User: Which surface does this minibinder cover on its target, a SnoaL-like domain-containing protein from Halioglobus sp. HI00S01?

Target: MGYHMAKSFLEPQAFDCSYKPSEAEKKIPEQLADKWSQGDTDALAMLWADNVKYESWVGIGKIRSVYQEIFDCTTNRKLVIRSTEWTRDPVTVTGEAMLYATGCGWWPEGKLFKYSLTLNAAGEIDQMFWWWRDEFQVASL

Starting binder: MYEKEVEKTLERLRELKKEYKGTGVFEQQVIFLKHEVLSIMVEGNFPLEKQKEVLKEFLEIVNG

The predicted pose of the binder on its target:
Amino acid sequence: MGYHMAKSFLEPQAFDCSYKPSEAEKKIPEQLADKWSQGDTDALAMLWADNVKYESWVGIGKIRSVYQEIFDCTTNRKLVIRSTEWTRDPVTVTGEAMLYATGCGWWPEGKLFKYSLTLNAAGEIDQMFWWWRDEFQVASL
Amino acid sequence: MYEKEVEKTLERLRELKKEYKGTGVFEQQVIFLKHEVLSIMVEGNFPLEKQKEVLKEFLEIVNG
Repeated sequence: MGYHMAKSFLEPQAFDCSYKPSEAEKKIPEQLADKWSQGDTDALAMLWADNVKYESWVGIGKIRSVYQEIFDCTTNRKLVIRSTEWTRDPVTVTGEAMLYATGCGWWPEGKLFKYSLTLNAAGEIDQMFWWWRDEFQVASL
Repeated sequence: MYEKEVEKTLERLRELKKEYKGTGVFEQQVIFLKHEVLSIMVEGNFPLEKQKEVLKEFLEIVNG
């Protein structure tokens, strides 16, 4: 399993899992970051599969609703992709990102996250993960 | 040291619940703070029984 949340049961590091994304796929992390920064839930939803999953939330409707509530009460939103690494089976991009927002208990000074976006065959995001990186968080303090 | 960081995370959770309970804002913060407390306990080498106690308290705050 890639991280212990999803990958470790089934797929060891026996073979090279690297993947060379298409030009459209390469843009997906940037597009997600731009639309999140703009607070545009309609544009974000265009990146997602109908059955997108984030933790226990399934479907565009639930995730869009939560993000809209966040965007209604935050300002100065900025999501900055810091790195990408692509793997396959399924096509997945992972990396680090900085997330800024003012209000609603968010972090105006920024918070470093690790992320994972899994794509379906149509190139839509069908699963997301977002976590703190403790080592980066501790060092940045 | 790590025990104090867990306490701060749980107190943050209580503060956020007071202001944002019943909202998606709180639901998102619960996800983030859950991951934070798990990471702290892994880095702090908390025994499994201690981890279970902390997660039980976390859930009591969320659901109480």

Reply: Mainly through its second helix, it covers an aromatic patch including target Y54, W57, W106, W107, F113, W131 and W132, bordered by charged E55, K62 and E69. All structures and binding changes here are computed, not measured. Each variant is compared with the parent sequence, the best design so far.

User: Binder F32 sits against target W106, W107, F113 and W132, and binder E36 against W132. In the model, do F32K and E36D tighten or loosen the complex?

Reply: They loosen the modelled complex greatly, leaving no reliable placement. Burying lysine's charge among aromatic rings is probably costly, though the shorter aspartate may contribute.

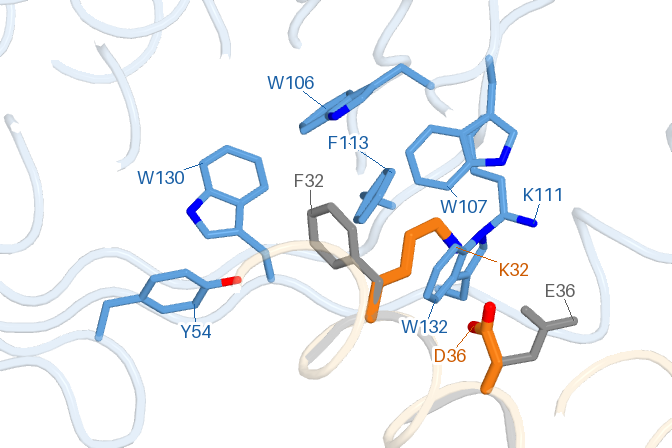
F32K and E36D laid onto the parent's pose near target W106, W107, F113 and W132, with old side chains gray, new ones orange and target residues blue. In every panel, a dashed line is a polar contact in that particular model; the description keeps to bonds found in a majority of the models.

User: Binder I31 contacts target Y54, E55 and W57, while binder H35 hydrogen-bonds to E55 and touches W131. Do I31E and H35Y weaken or strengthen binding?

Reply: They weaken predicted binding sharply, and the pose is uncertain. Glutamate may be repelled by target E55, and tyrosine may not fit histidine's place.

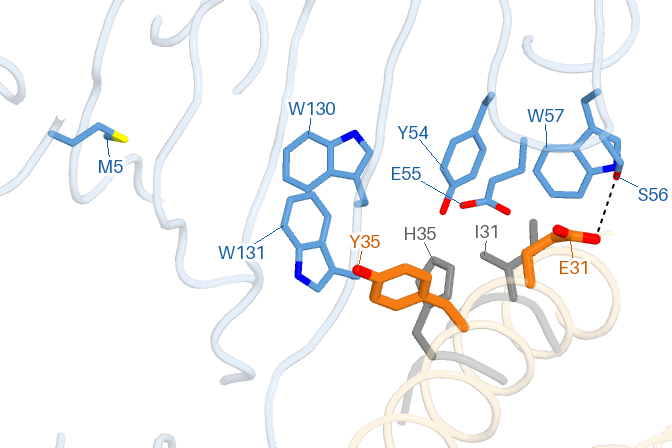
I31E and H35Y beside target Y54, E55, W57 and W131.

User: Binder Q29 hydrogen-bonds to the target's G105 backbone, and binder L33 rests on target W132. Assume Q29R and L33K are introduced. Is binding predicted to drop?

Reply: Yes, steeply, with no dependable pose. Added positive charges may suit this largely nonpolar stretch poorly.

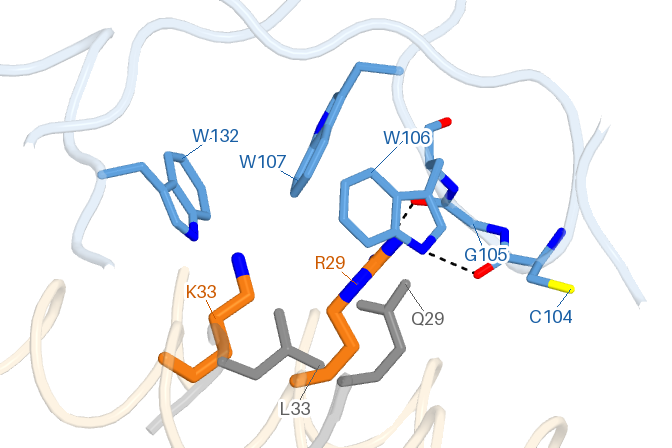
Q29R and L33K near target G105, W106 and W132.

User: Binder S39 grazes target D134. If we introduce S39R with I31L, at the contact with target Y54, E55 and W57, should we expect improvement?

Reply: No, expect a decline. Without a trustworthy pose, the cause is unclear: isoleucine's branching may matter, or arginine may fit badly.

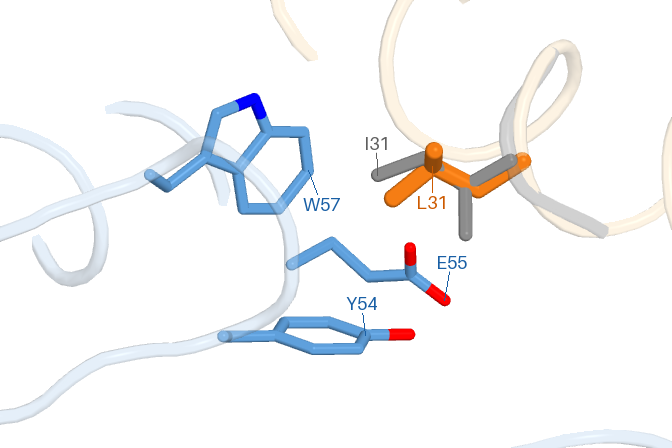
I31L beside target Y54, E55 and W57.

User: Binder Y20 touches target C104. Binder E27 hydrogen-bonds to target W57 and forms a salt bridge with K62. After Y20H and E27D, does the binder attach better?

Reply: No, it is predicted to attach much less well, and its position is unresolved. Both side chains shrink and may fall short of their partners.

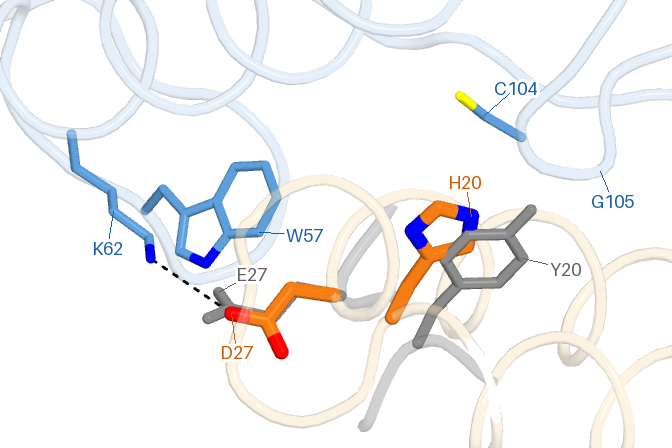
Y20H and E27D with target W57, K62 and C104.

User: Binder G24's backbone hydrogen-bonds to target E69, while binder Q28 hydrogen-bonds to target Y54 and touches I70. Is the G24F, Q28L variant predicted to strengthen or weaken binding?

Reply: It is predicted to weaken it, with no clear pose. Phenylalanine may crowd a close backbone approach, and leucine cannot make glutamine's hydrogen bond.

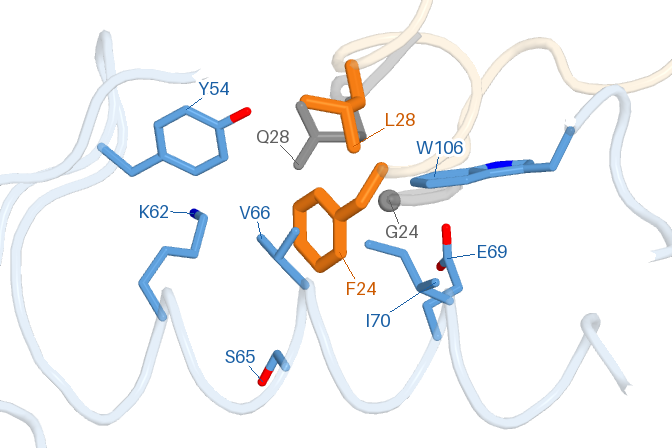
G24F and Q28L near target Y54, E69 and I70.

User: Binder Q29 bonds to the target's G105 backbone, and binder S39 only brushes target D134. Do Q29W and S39Y tighten or loosen the modelled complex?

Reply: They tighten it greatly in the model, making this the parent sequence. Binder W29 hydrogen-bonds to the target's C104 backbone and lies against G105, W106 and W107. Binder Y39 meets target W131 and R133. Binder E36 gains a hydrogen bond to target W132 and a salt bridge with R133, while binder K34 loses its bridge to target E55. Both rings probably bury more surface, but their shares cannot be separated.

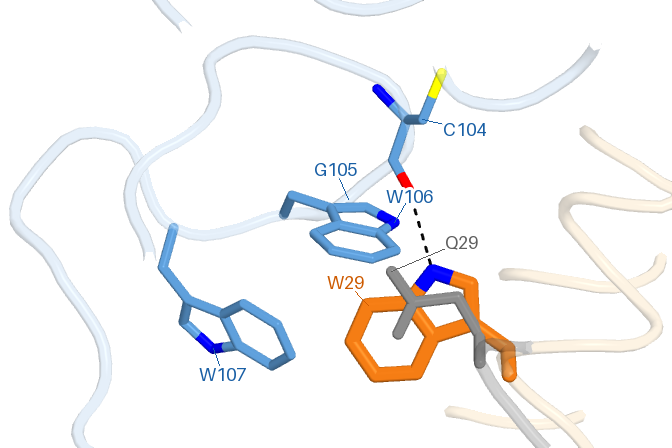
Q29W against target C104, G105, W106 and W107.

User: Binder R12 hydrogen-bonds to the target's G105 backbone, and binder H35 contacts target E55 and W131. Do R12K and H35K weaken or strengthen binding?

Reply: They weaken predicted binding. Binder K35 forms a salt bridge with target E55 and a hydrogen bond to the W130 backbone. However, binder K12 hardly reaches target G105, and binder Y39 leaves target W131. Those losses may outweigh the new bonds.

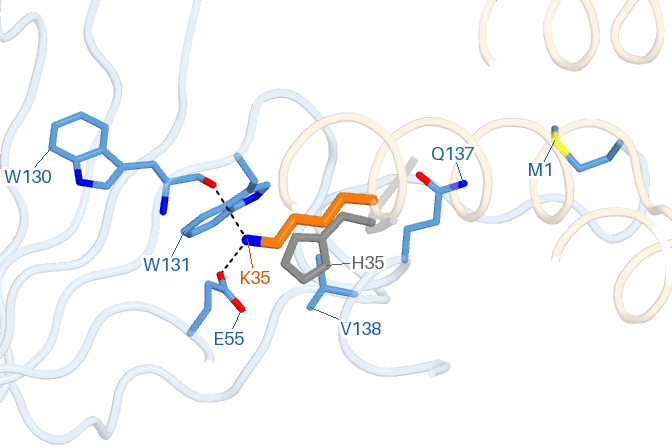
H35K near target E55, W130 and W131.

User: Binder L33 now just skims target W132, and binder Y39 rests on target W131 and R133. With L33E and Y39D, is binding predicted to drop?

Reply: Yes, it is predicted to drop. Both new residues only graze target W132, although binder K34 regains its bridge to target E55. Losing tyrosine's broad contact is a plausible cause.

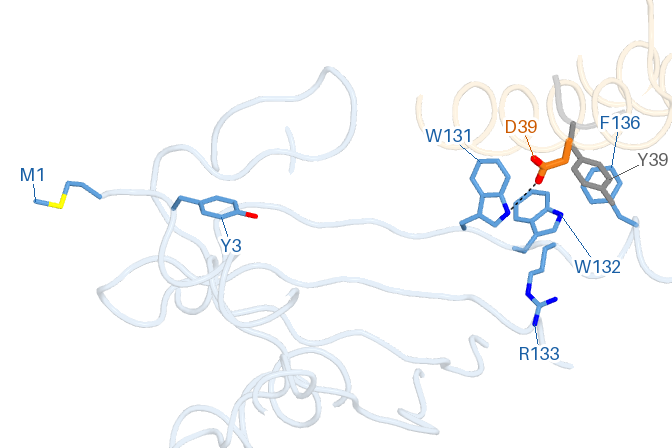
Y39D near target W131, W132 and R133.

User: Binder E27 touches target W57 and pairs with K62, while binder F32 occupies the aromatic cluster. Should we expect improvement from E27M and F32Y?

Reply: No, expect a large decline. Binder M27 still touches target W57 but cannot form the salt bridge. Binder Y32 keeps most contacts but loses target W106. The missing charge, the added hydroxyl or both could be responsible.

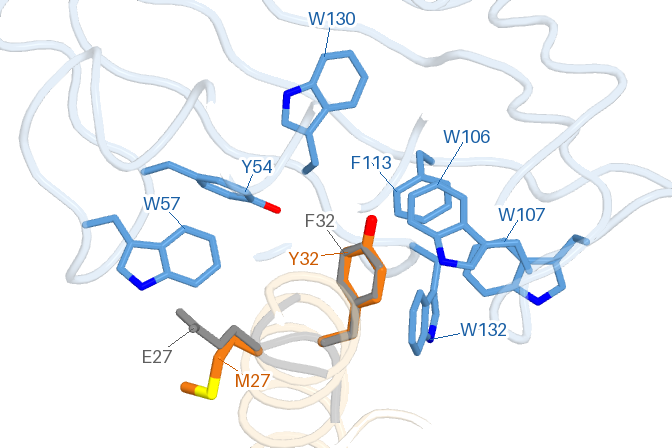
E27M and F32Y among target W57, W106, W107 and F113.

User: Binder Y20 touches target C104 and now hydrogen-bonds to its backbone. After Y20S and F32A, at the aromatic cluster, does the binder attach better?

Reply: No, predicted attachment is far poorer, and no credible pose emerges. Removing both rings probably leaves gaps.

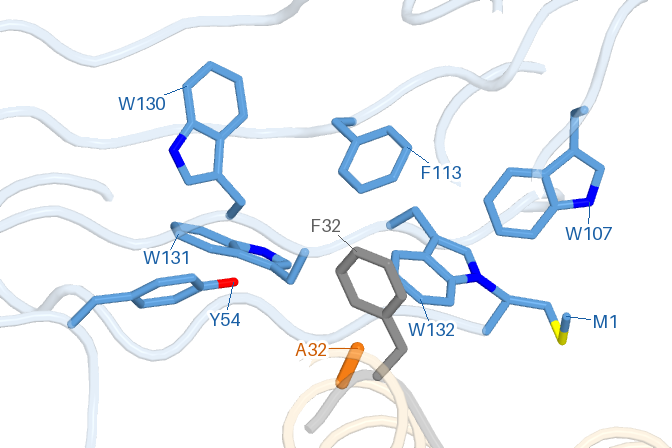
F32A near target W107, F113 and W132.

User: Binder H35 hydrogen-bonds to target E55 and touches W131; binder K52, in the third helix, has no lasting target contact. Is H35K with K52I predicted to strengthen or weaken binding?

Reply: It is predicted to strengthen it, and this becomes the parent sequence. Binder K35 forms a salt bridge with target E55 and lies along W131, binder Y39 adds target Q137, and binder I52 stays off the interface. Lysine plausibly suits the site by pairing charges while its carbon chain covers the ring. That suggests R12K caused the earlier decline, although H35K is never tested alone and K52I could help indirectly.

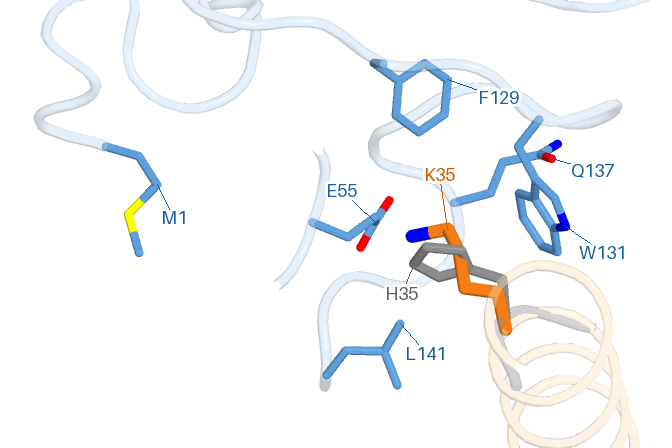
H35K beside target E55, W131 and Q137.

User: Binder M1 and E19 have no steady partners on the target. Do M1S and E19K tighten or loosen the modelled complex?

Reply: Neither; the modelled complex is essentially unchanged, so the parent stays. Neither replacement engages the target.

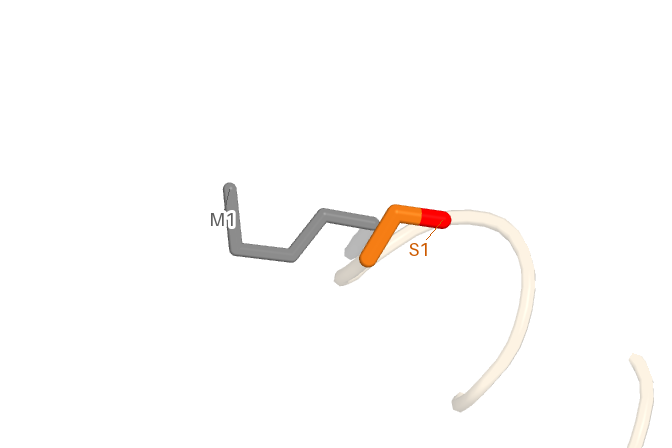
M1S, with no target residue close enough to draw.

User: Binder V42, like M1, makes no persistent target contact. Do M1S and V42A weaken or strengthen binding?

Reply: Neither; predicted binding holds steady. The smaller side chains also lack partners, so probably little is lost.

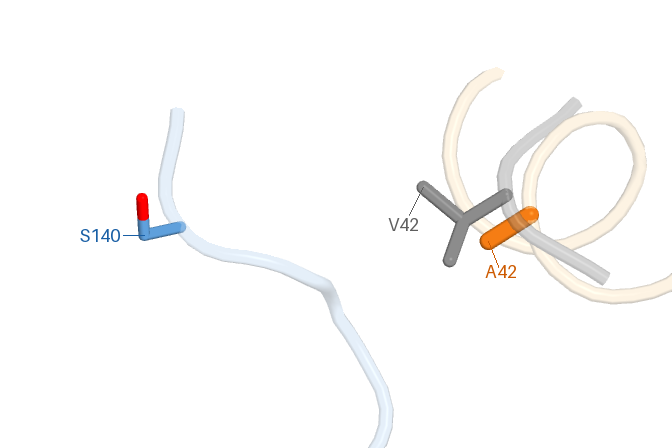
V42A near target S140.

User: Binder F32 contacts target W106, W107, F113, W131 and W132, while binder E36 bonds to W132 and R133. Assume F32V and E36F. Is binding predicted to drop?

Reply: Yes, heavily. Binder V32 reaches only target F113 and W132, while binder F36 touches W132, D134 and Q137 without glutamate's polar bonds. Binder Q28 loses its hydrogen bond to target Y54. Binder M1 and E5 now meet target F136, and binder R12 meets W107, but these apparently cannot make up for an underfilled cluster and lost bonds.

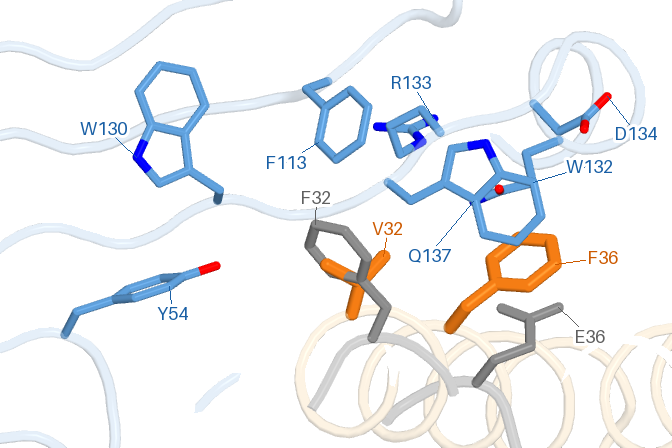
F32V and E36F near target F113, W132, R133, D134 and Q137.

User: Binder K8 and N45 have no regular contact with the target. If we introduce K8E and N45K, should we expect improvement?

Reply: No, expect no meaningful change. The new charges find no target partners.

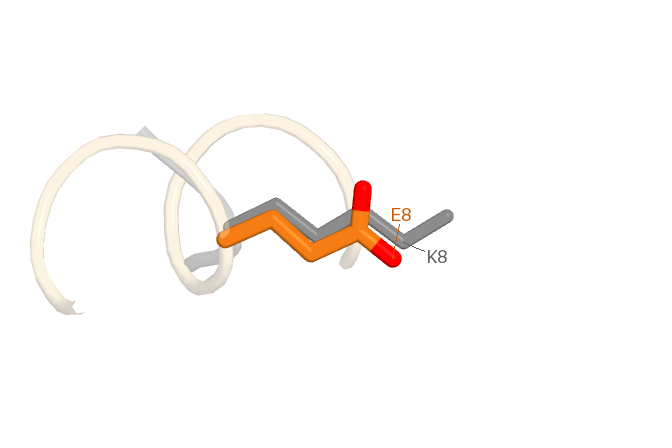
K8E, with no target residue near enough to show.

User: Binder L48 also lies off the interface. After K8E with L48E, does the binder attach better?

Reply: No, it is predicted to attach about as before. Neither glutamate engages the target, which probably explains the tolerance.

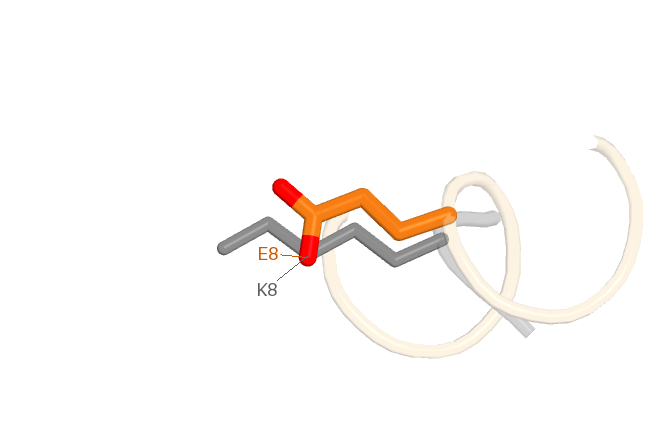
K8E, without any target residue in drawing range.

User: Binder K4 and K56 form no stable target contacts. Is the K4E, K56E variant predicted to strengthen or weaken binding?

Reply: Neither; predicted binding stays about the same. Both reversed charges remain outside the interface.

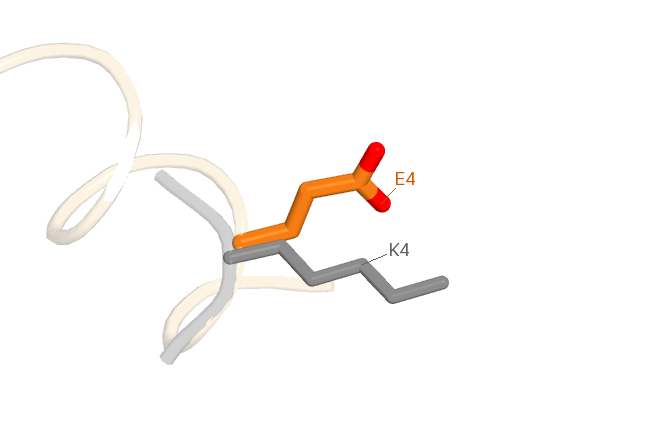
K4E, with no target residue close enough to appear.

User: Binder W29 lies along the target's C104 to W107 loop, and binder K35 engages target E55 and W131. Do W29M and K35F tighten or loosen the modelled complex?

Reply: They loosen it greatly in the model, and the pose becomes unreliable. Methionine lacks tryptophan's flat ring and hydrogen-bond donor, while phenylalanine cannot form a salt bridge. Either loss could matter.

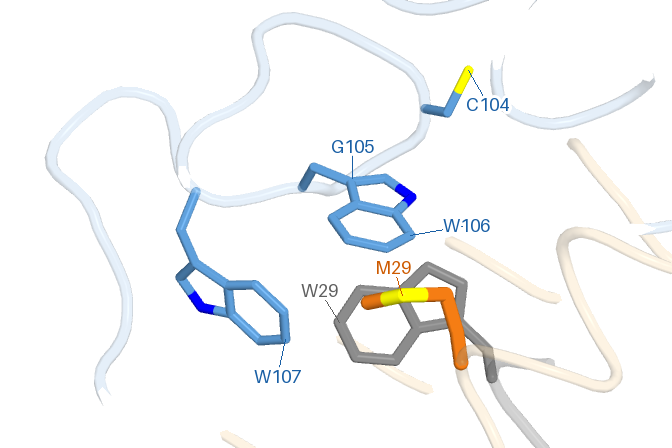
W29M beside target C104, G105, W106 and W107.

User: Which design is best overall?

Reply: The one carrying Q29W, H35K, S39Y and K52I. It is predicted to bind far better than the start, with a confidently modelled interface.

Final binder: MYEKEVEKTLERLRELKKEYKGTGVFEQWVIFLKKEVLYIMVEGNFPLEKQIEVLKEFLEIVNG

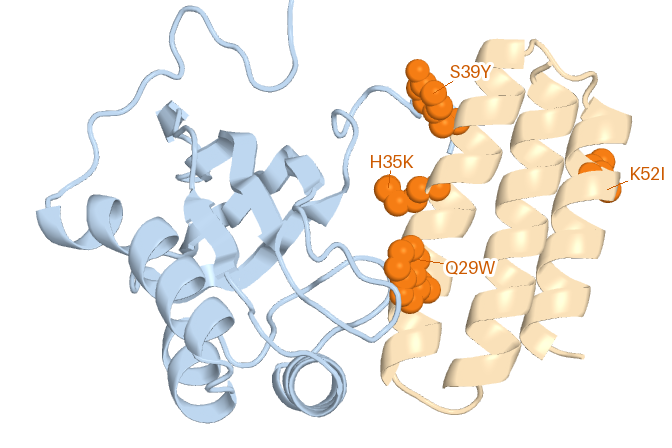
The final complex, with the target pale blue, the binder pale orange and side chains that differ from the start as orange spheres.

User: What does this target want from a binder?

Reply: The predictions favor a helix that lays rings against the target's aromatic patch: phenylalanine at binder position 32 in the cluster around target F113, tryptophan at 29 along the C104 to W107 loop, and tyrosine at 39 against W131 and R133. Binder I31 and V25 add nonpolar contact, and tiny G24 sits close to target E69.

Around these, they favor polar side chains long enough to reach their partners: binder K35 to target E55, E27 to target K62, E36 to target R133, Q28 to target Y54, and R12 and Y20 to the target's backbone at G105 and C104.

Because substitutions come in pairs, individual roles remain inferences. Still, the predictions argue against replacing binder F32, putting charges against the aromatic patch without a partner, or shortening the polar contacts. Changes away from the interface mostly leave predicted binding level.